# Substitutions in a minibinder against FliW

The target was the flagellar assembly factor FliW from Candidatus Paracaedibacteraceae.

Target sequence: MNCETLSIPMTNPHLSERRVIMPQGIIGFGDIQHYTLTPLVLGEGTGLFWELQSVEDMDTSFILMSLPRLKIGETTISDLDFAAAIKHLGINPGDVETYLIISIEMDARGEKTVTANIRAPFVFHSASNRGWQVVLSDPKYPMAQVI

Starting binder sequence: MTEEEKDIRRMLKRFMKFYRDNGIEPPKNPNIIVDFLLFILSHKSNDSPEEKEKLRKLMIRILKEILEEEEQ

Folding the sequences together gives this model.
């Protein structure tokens, strides 16, 4: 292997960066409202993973996975699962982009795993540059689905 | 194989399966996959650059072994 630390930057300023205003913030970070949303470069798969970076606090950021329709583990999930929650915001579900927040979790053995929060997706209304984290009420939607 | 290597191997196989299950051709260059996962794993970590590079090299070696096994 060559000596390079990273072969490609994880964020690329030449890719379309989007501004995001979250009036209610992310759960646990409700007083942080201004973010940037930037795609992560992953070879030919650009557009699947994104970074939501606070412009108010450099230490606050989230990794997102775009969700048109995906199989995650044994679960198939799509933006249709969120339609009722999105309508509650007063927004047509067809007008938003839906993302899952990716986390690192420790399993029972102490091993790190990559999980997706299906229970509380991030939705982005690009026409207004506004985003919300919506919470699904049905307990069948896990908060930490292992990828 | 060490326990750390076994853990890394399981994580890499799961991530590759995720790509396959969604009809997404994974990058053929293992560096790209590893750099992405290392970014996630290190997201709020204070690991030194030396520690990150050691992990990166280990992940690349293991991913290459996985890809060779899948071609059989």
């Amino acid at each position: 292997m060559n000596c390079e630390t990273l072969s490609i930057p994880m964020t690329n300023p030449h890719l379309s960066e989007r501004r995001v205003i979250m009036p209610q913030g992310i759960i646990g970070f409700g007083d942080i409202q201004h973010y940037t949303l930037t795609p992560l470069v992953l070879g030919e798969g650009t557009g699947l993973f994104w970074e939501l970076q606070s412009v108010e606090d450099m230490d606050t950021s989230f990794i997102l996975m775009s969700l048109p329709r995906l199989k995650i583990g044994e679960t198939t999930i799509s933006d249709l699962d969120f339609a009722a929650a999105i309508k509650h915001l007063g927004i047509n579900p067809g007008d938003v982009e839906t993302y899952l927040i990716i986390s690192i979790e420790m399993d029972a053995r102490g091993e790190k795993t990559v999980t997706a929060n299906i229970r509380a997706p991030f939705v982005f209304h690009s026409a207004s540059n506004r985003g919300w984290q919506v919470v699904l009420s049905d307990p069948k939607y896990p908060m930490a689905q292992v990828i | 194989m060490t326990e750390e290597e076994k853990d890394i191997r399981r994580m890499l196989k799961r991530f590759m399966k995720f790509y396959r299950d969604n009809g997404i051709e994974p990058p053929k260059n293992p560096n790209i996959i590893v750099d992405f996962l290392l970014f996630i794993l290190s997201h709020k970590s204070n690991d030194s650059p030396e520690e990150k590079e050691k992990l990166r090299k280990l992940m690349i070696r293991i991913l290459k072994e996985i890809l060779e096994e899948e071609e059989q």

Binding was never measured; every structure and outcome here came from a model that predicts protein structures.

## 1. p.Phe39Leu

The starting design served as the first reference, the design to beat. Its Phe39, in helix 2, lay against target Met10, Leu40 and Ile63. With p.Phe39Leu, predicted binding was about the same, and the reference stayed. Leu39 only grazed target Leu42 and Ile63, but the binder shifted and found other contacts, including target Ile102 and Phe62, which may have offset the loss of the ring.

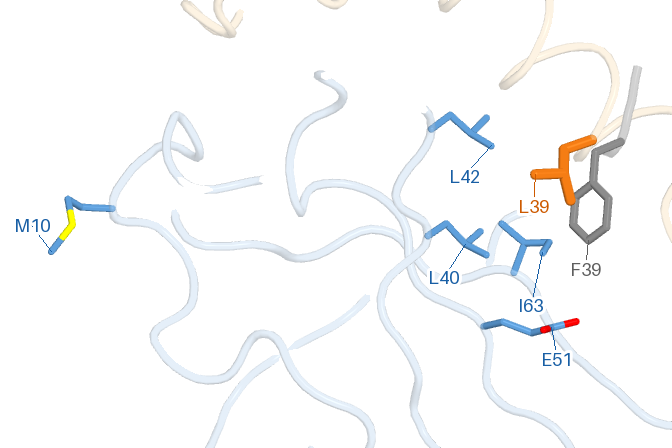
Close-up of p.Phe39Leu, with the old side chain gray, the new one orange, and target residues including Met10, Leu40, Leu42 and Ile63 blue. These views use one predicted model apiece and draw its polar contacts as dashes; the discussion ignores those that don't recur across predictions.

## 2. p.Met11Ile

Met11, in binder helix 1, just brushed target Lys112. The p.Met11Ile candidate was predicted to bind more tightly and became the reference. Ile11 nestled against target Lys112 and Val114, and binder Arg10 gained a hydrogen bond to the Lys112 backbone. A branched hydrophobic side chain, less flexible than methionine, probably fitted this target strand more snugly.

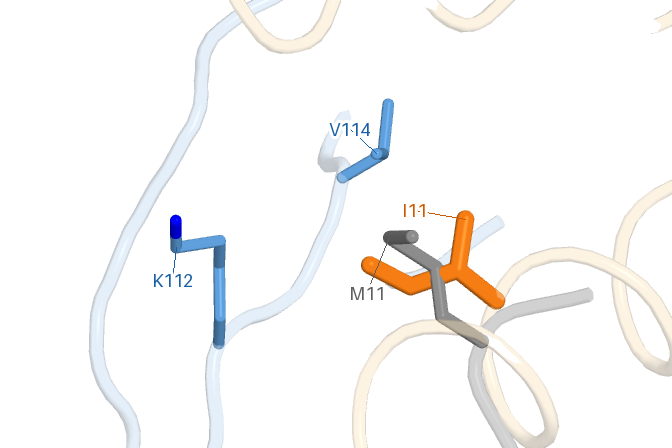
The p.Met11Ile substitution beside target Lys112 and Val114.

## 3. p.Asp21Asn/p.Ile40Trp

Binder Asp21, in helix 1, made glancing contact with target Lys71, while Ile40, in helix 2, rested on target Ile63 and Ile104. The double substitution was predicted to bind far more weakly and was dropped. No reliable bound arrangement emerged. Tryptophan may have been too bulky for that hydrophobic patch, although neither change was tested alone.

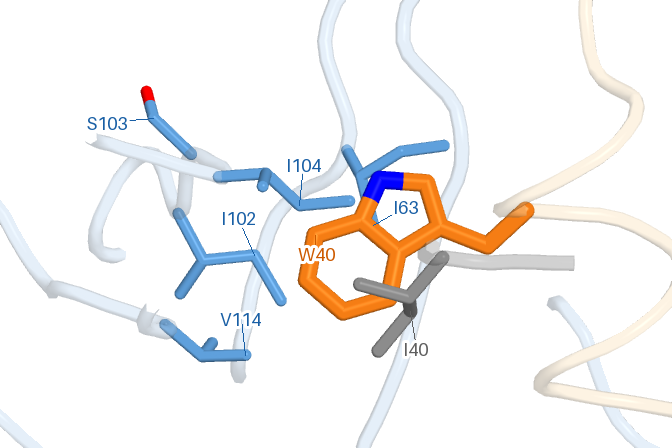
The p.Ile40Trp substitution with target residues including Ile63, Ile102, Ile104 and Val114.

## 4. p.Phe18Leu

The ring of binder Phe18, in helix 1, sat among target Leu48, Met65, Leu70, Lys71, Ile72 and Ile147. With leucine there, the binder was predicted to bind more weakly, so Phe18 stayed. The model could not place this candidate with confidence. In this reference, a smaller side chain perhaps filled the largely hydrophobic pocket less well.

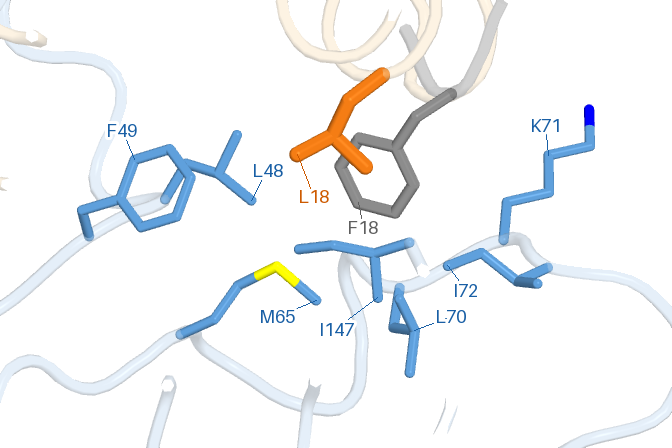
The p.Phe18Leu substitution among target residues including Met65, Leu70, Ile72 and Ile147.

## 5. p.Phe15Leu

One helical turn earlier, binder Phe15 touched target Val114 and Ile147. The p.Phe15Leu candidate was predicted to bind more weakly and was set aside. Its position on the target was uncertain. Since leucine is also hydrophobic, the size or flat shape of the ring probably mattered.

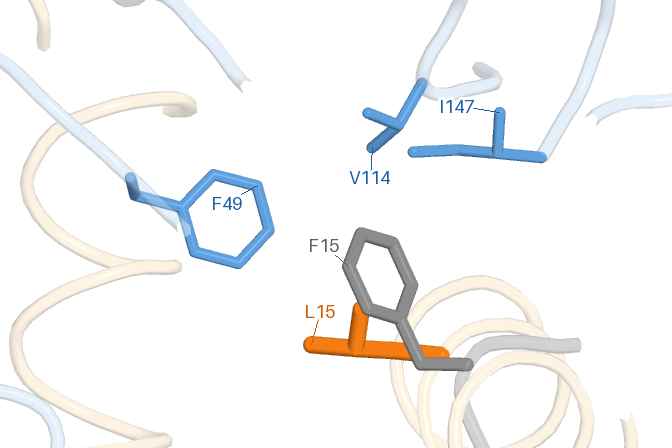
The p.Phe15Leu substitution near target Phe49, Val114 and Ile147.

## 6. p.Ile11Gln

This candidate put glutamine in place of binder Ile11, which leaned on target Lys112 and Val114. It was predicted to bind much more weakly, and isoleucine was retained. There was no dependable complex to inspect, but a polar amide would likely be a poor partner for valine and the hydrocarbon stem of lysine.

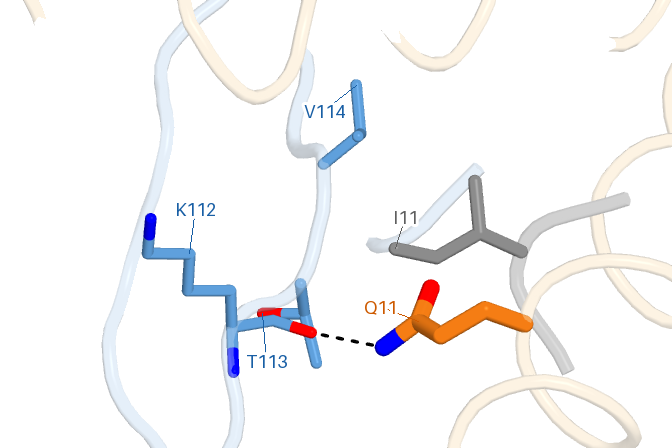
The p.Ile11Gln substitution alongside target Lys112, Thr113 and Val114.

## 7. p.Arg10Lys/p.Phe36Leu

Binder Arg10, in helix 1, formed a salt bridge with target Glu111 and a hydrogen bond to the Lys112 backbone. Binder Phe36, in helix 2, contacted target Leu40, Leu42 and Phe49. The candidate was predicted to bind more weakly and was not kept. Its docking was unresolved. Lysine preserves charge but offers fewer hydrogen bonds, and leucine offers less surface; either could have contributed.

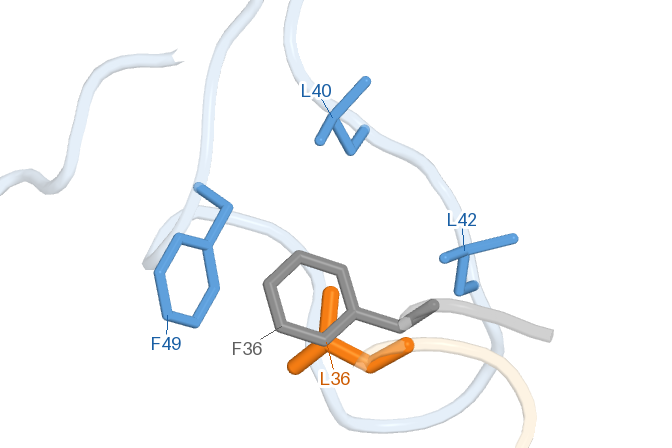
The p.Phe36Leu substitution with target Leu40, Leu42 and Phe49.

## 8. p.Ile11Glu/p.Asp21Glu/p.Lys44Gln

Binder Ile11 met target Lys112 and Val114, Asp21 skimmed target Lys71, and the binder's loop residue Lys44 hydrogen-bonded to the backbone of target Ser61. Changing all three gave a design predicted to bind far more weakly, which was discarded. Its contacts could not be trusted. Losing the hydrophobic side chain at position 11 was a plausible cause, given candidate 6, though the other substitutions may have added to it.

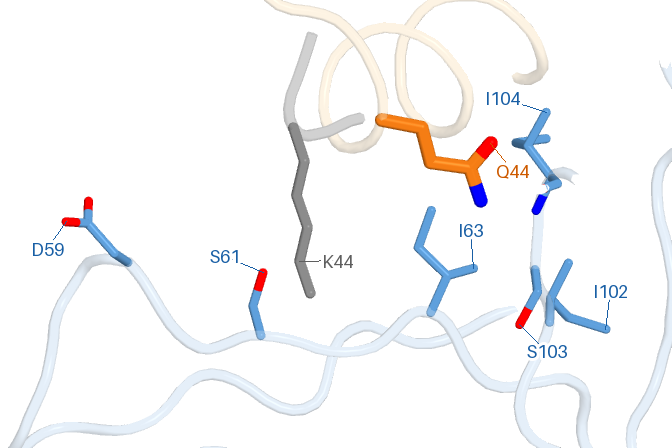
The p.Lys44Gln substitution, laid onto the earlier design's pose, near target residues including Asp59, Ser61 and Ile63.

## 9. p.Ile40Val

Here binder Ile40, seated on target Ile63 and Ile104, was shortened by one carbon. The candidate was predicted to bind far more weakly, leaving the reference in place. No convincing binding mode was found. Together with candidate 3, this suggested that the patch required a closely matched side chain, with valine too short to fill it.

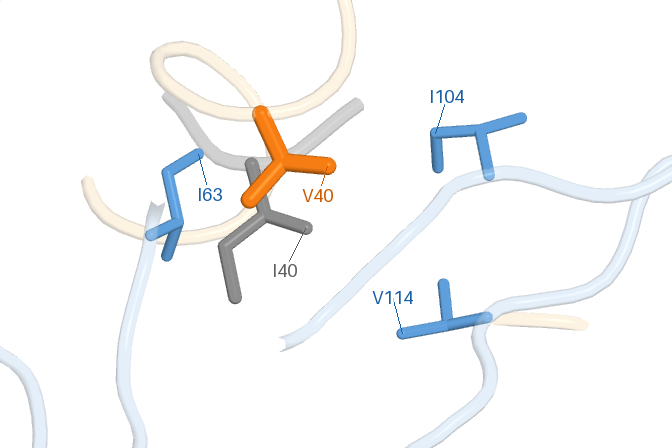
The p.Ile40Val substitution beside target Ile63, Ile104 and Val114.

## 10. p.Phe18Val/p.Phe36Trp

Binder Phe18 occupied the pocket around target Met65, Leu70 and Ile147, and Phe36 covered target Leu40, Leu42 and Phe49. With the first shrunk and the second enlarged, the binder was predicted to bind much more weakly, and neither change was kept. The modelled complex was unreliable. An underfilled pocket, crowding by tryptophan, or both might have been responsible.

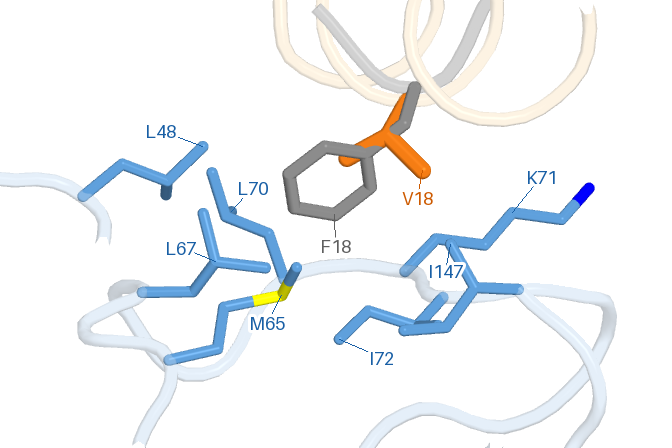
The p.Phe18Val substitution among target residues including Leu48, Met65, Leu70 and Ile147.

## 11. p.Asp7Asn/p.Phe36Gln/p.Phe39Glu

In binder helix 1, Asp7 touched target Lys112. In helix 2, Phe36 lay on target Leu40, Leu42 and Phe49, and Phe39 on target Leu40 and Ile63. The triple substitution was predicted to bind more tightly and became the reference.

Asn7 contacted target Glu111 and hydrogen-bonded to the Lys112 backbone, while binder Arg10 lost its bond to that backbone. Gln36 met target Val41 and Phe49, and Glu39 stayed against target Leu40. Removing a negative charge near Glu111 may have helped, and long polar side chains may have suited the target loop by packing their stems while leaving their tips in water. No single substitution could be credited.

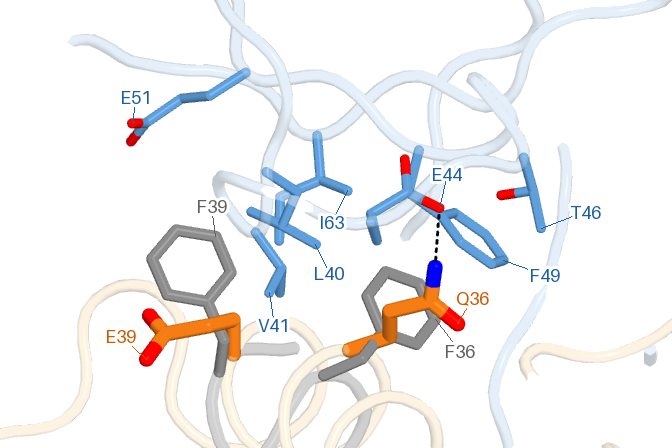
The p.Phe36Gln/p.Phe39Glu substitutions with target residues including Leu40, Val41, Thr46 and Phe49.

## 12. p.Asn46Gln/p.Glu71Lys

Neither binder Asn46, in a loop, nor binder Glu71, in helix 3, had a lasting contact with the target. Predicted binding was essentially unchanged, and the reference stood. The new side chains also made no persistent contact, which probably explained why even a charge reversal mattered little.

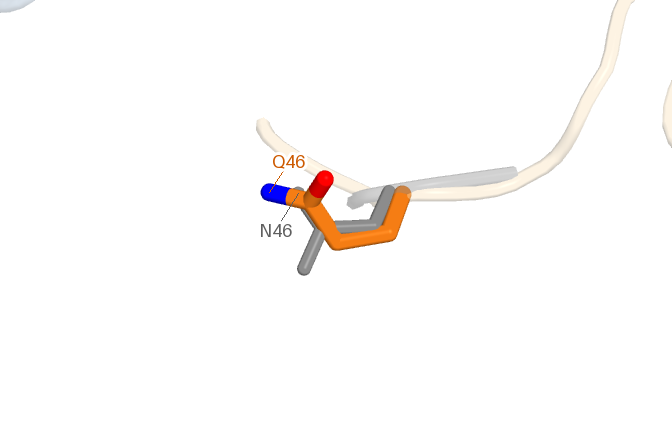
The p.Asn46Gln substitution, with no target residue near enough to draw.

## 13. p.Arg9Lys/p.Phe18Leu/p.Ser45Ala

Binder Phe18 now touched target Met65, Leu70 and Ile147, whereas Arg9 in helix 1 and Ser45 in a loop had no regular target partner. The candidate was predicted to bind about as tightly as the reference and was not adopted.

Leu18 met target Met65, Leu67 and Ile72. Binder Phe15 and Ile24 gained contacts with target Ile147 and Pro68, respectively, while the salt bridge to target Glu111 disappeared. The contrast with candidate 4 suggested that tolerance for leucine depended on the rest of the binder.

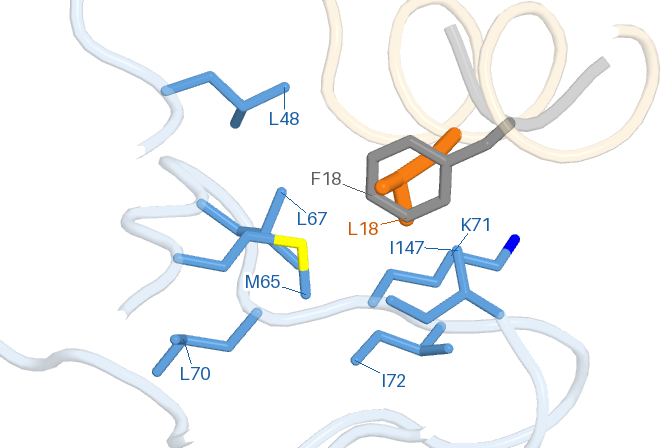
The p.Phe18Leu substitution with target residues including Met65, Leu67 and Ile72.

## 14. p.Arg9Lys/p.Pro27Val

Binder Arg9, in helix 1, and Pro27, in the following loop, both lacked consistent target contacts. With both replaced, the design was predicted to bind more tightly and became the reference.

Neither new residue engaged the target steadily. Elsewhere, binder Gln36 gained a hydrogen bond to target Thr46, Phe15 reached target Ile147, and His43 settled on target Ser61, although Arg14 lost a hydrogen bond to the backbone of target Ile147. Replacing the rigid proline may have let the helices adjust, but that substitution was never tested alone.

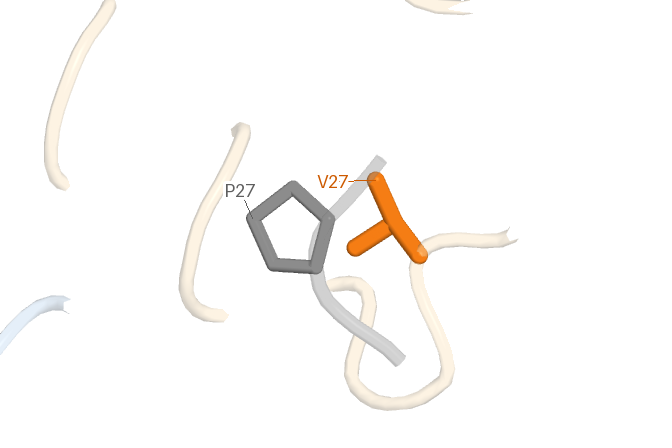
The p.Pro27Val substitution, with the old binder laid onto the new pose and no target residue close enough to show.

## 15. p.Glu39Asp

Binder Glu39 rested against target Leu40, and this substitution kept its charge on a shorter side chain. The candidate was predicted to bind far more weakly, so glutamate remained. Asp39 still touched Leu40, and the contacts did not explain the large loss.

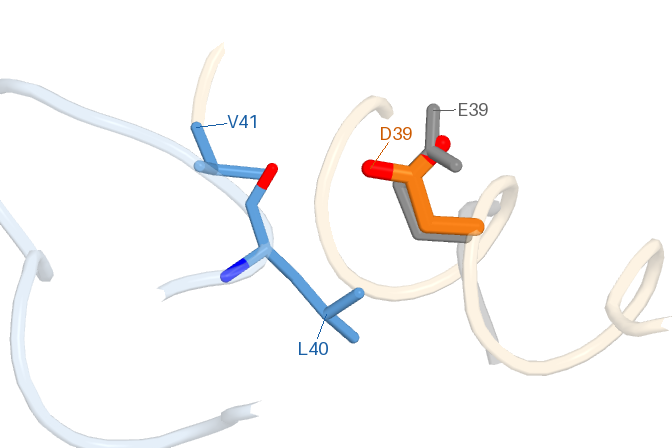
The p.Glu39Asp substitution next to target Leu40 and Val41.

## 16. p.Phe15Gly/p.Leu37Glu

Binder Phe15 sat against target Phe49, Val114 and Ile147, while Leu37, in helix 2, only grazed target Val114. This candidate was predicted to bind much more weakly and was rejected. Neither new residue held a target contact, and binder Asn22 lost its hydrogen bond to the backbone of target Lys71. Removing the ring, loosening the helix with glycine and placing a charge near a hydrophobic surface could each have contributed.

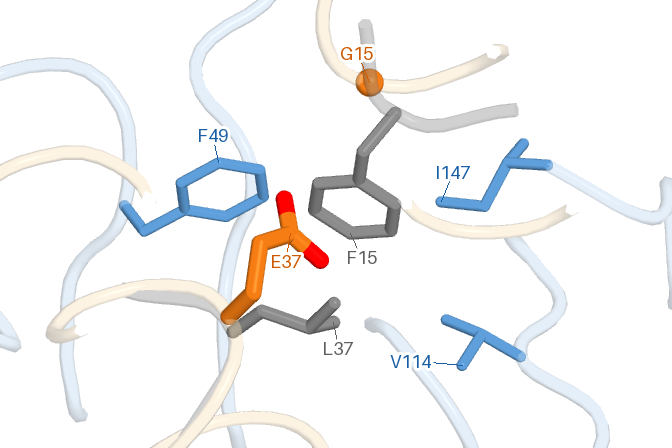
The p.Phe15Gly/p.Leu37Glu substitutions near target Phe49, Val114 and Ile147.

## The final design and what the predictions favored

The best design was candidate 14, which carried p.Asp7Asn/p.Arg9Lys/p.Met11Ile/p.Pro27Val/p.Phe36Gln/p.Phe39Glu. It was predicted to bind far more tightly than the starting binder, through a confidently modelled interface.

Final binder sequence: MTEEEKNIKRILKRFMKFYRDNGIEPVKNPNIIVDQLLEILSHKSNDSPEEKEKLRKLMIRILKEILEEEEQ

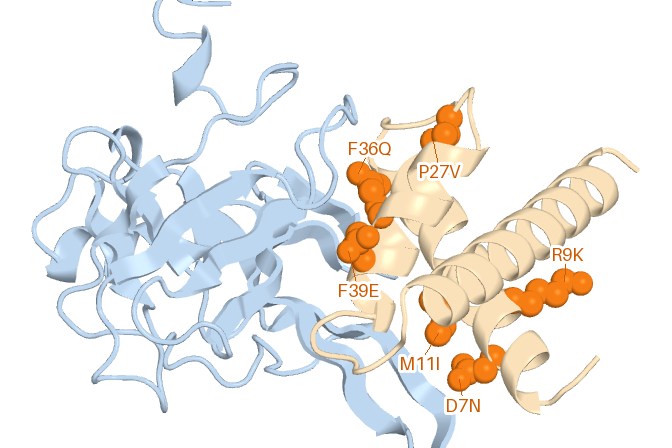
The whole final complex, with the target pale blue, the binder pale orange, and side chains that differ from the start as orange spheres.

The predictions favored well-fitted hydrophobic side chains against the target's strands: isoleucine at binder positions 11 and 40, and phenylalanine at 15 and 18, with leucine tolerated at 18 in one setting. Polar contacts surrounded this core. Binder Asn7 and Arg10 engaged target Lys112 and Glu111, binder Asn22 bonded to the backbone of target Lys71, and binder His43 and Lys44 held target Ser61. Binder positions 36 and 39 did not need aromatic rings, as glutamine and glutamate served when introduced together with Asn7.

The predictions argued against polar residues at binder position 11, smaller side chains at 15 or 40, and aspartate at 39. Valine at 18, glutamate at 37 and tryptophan at 36 or 40 also looked unfavorable, though each appeared only alongside another substitution.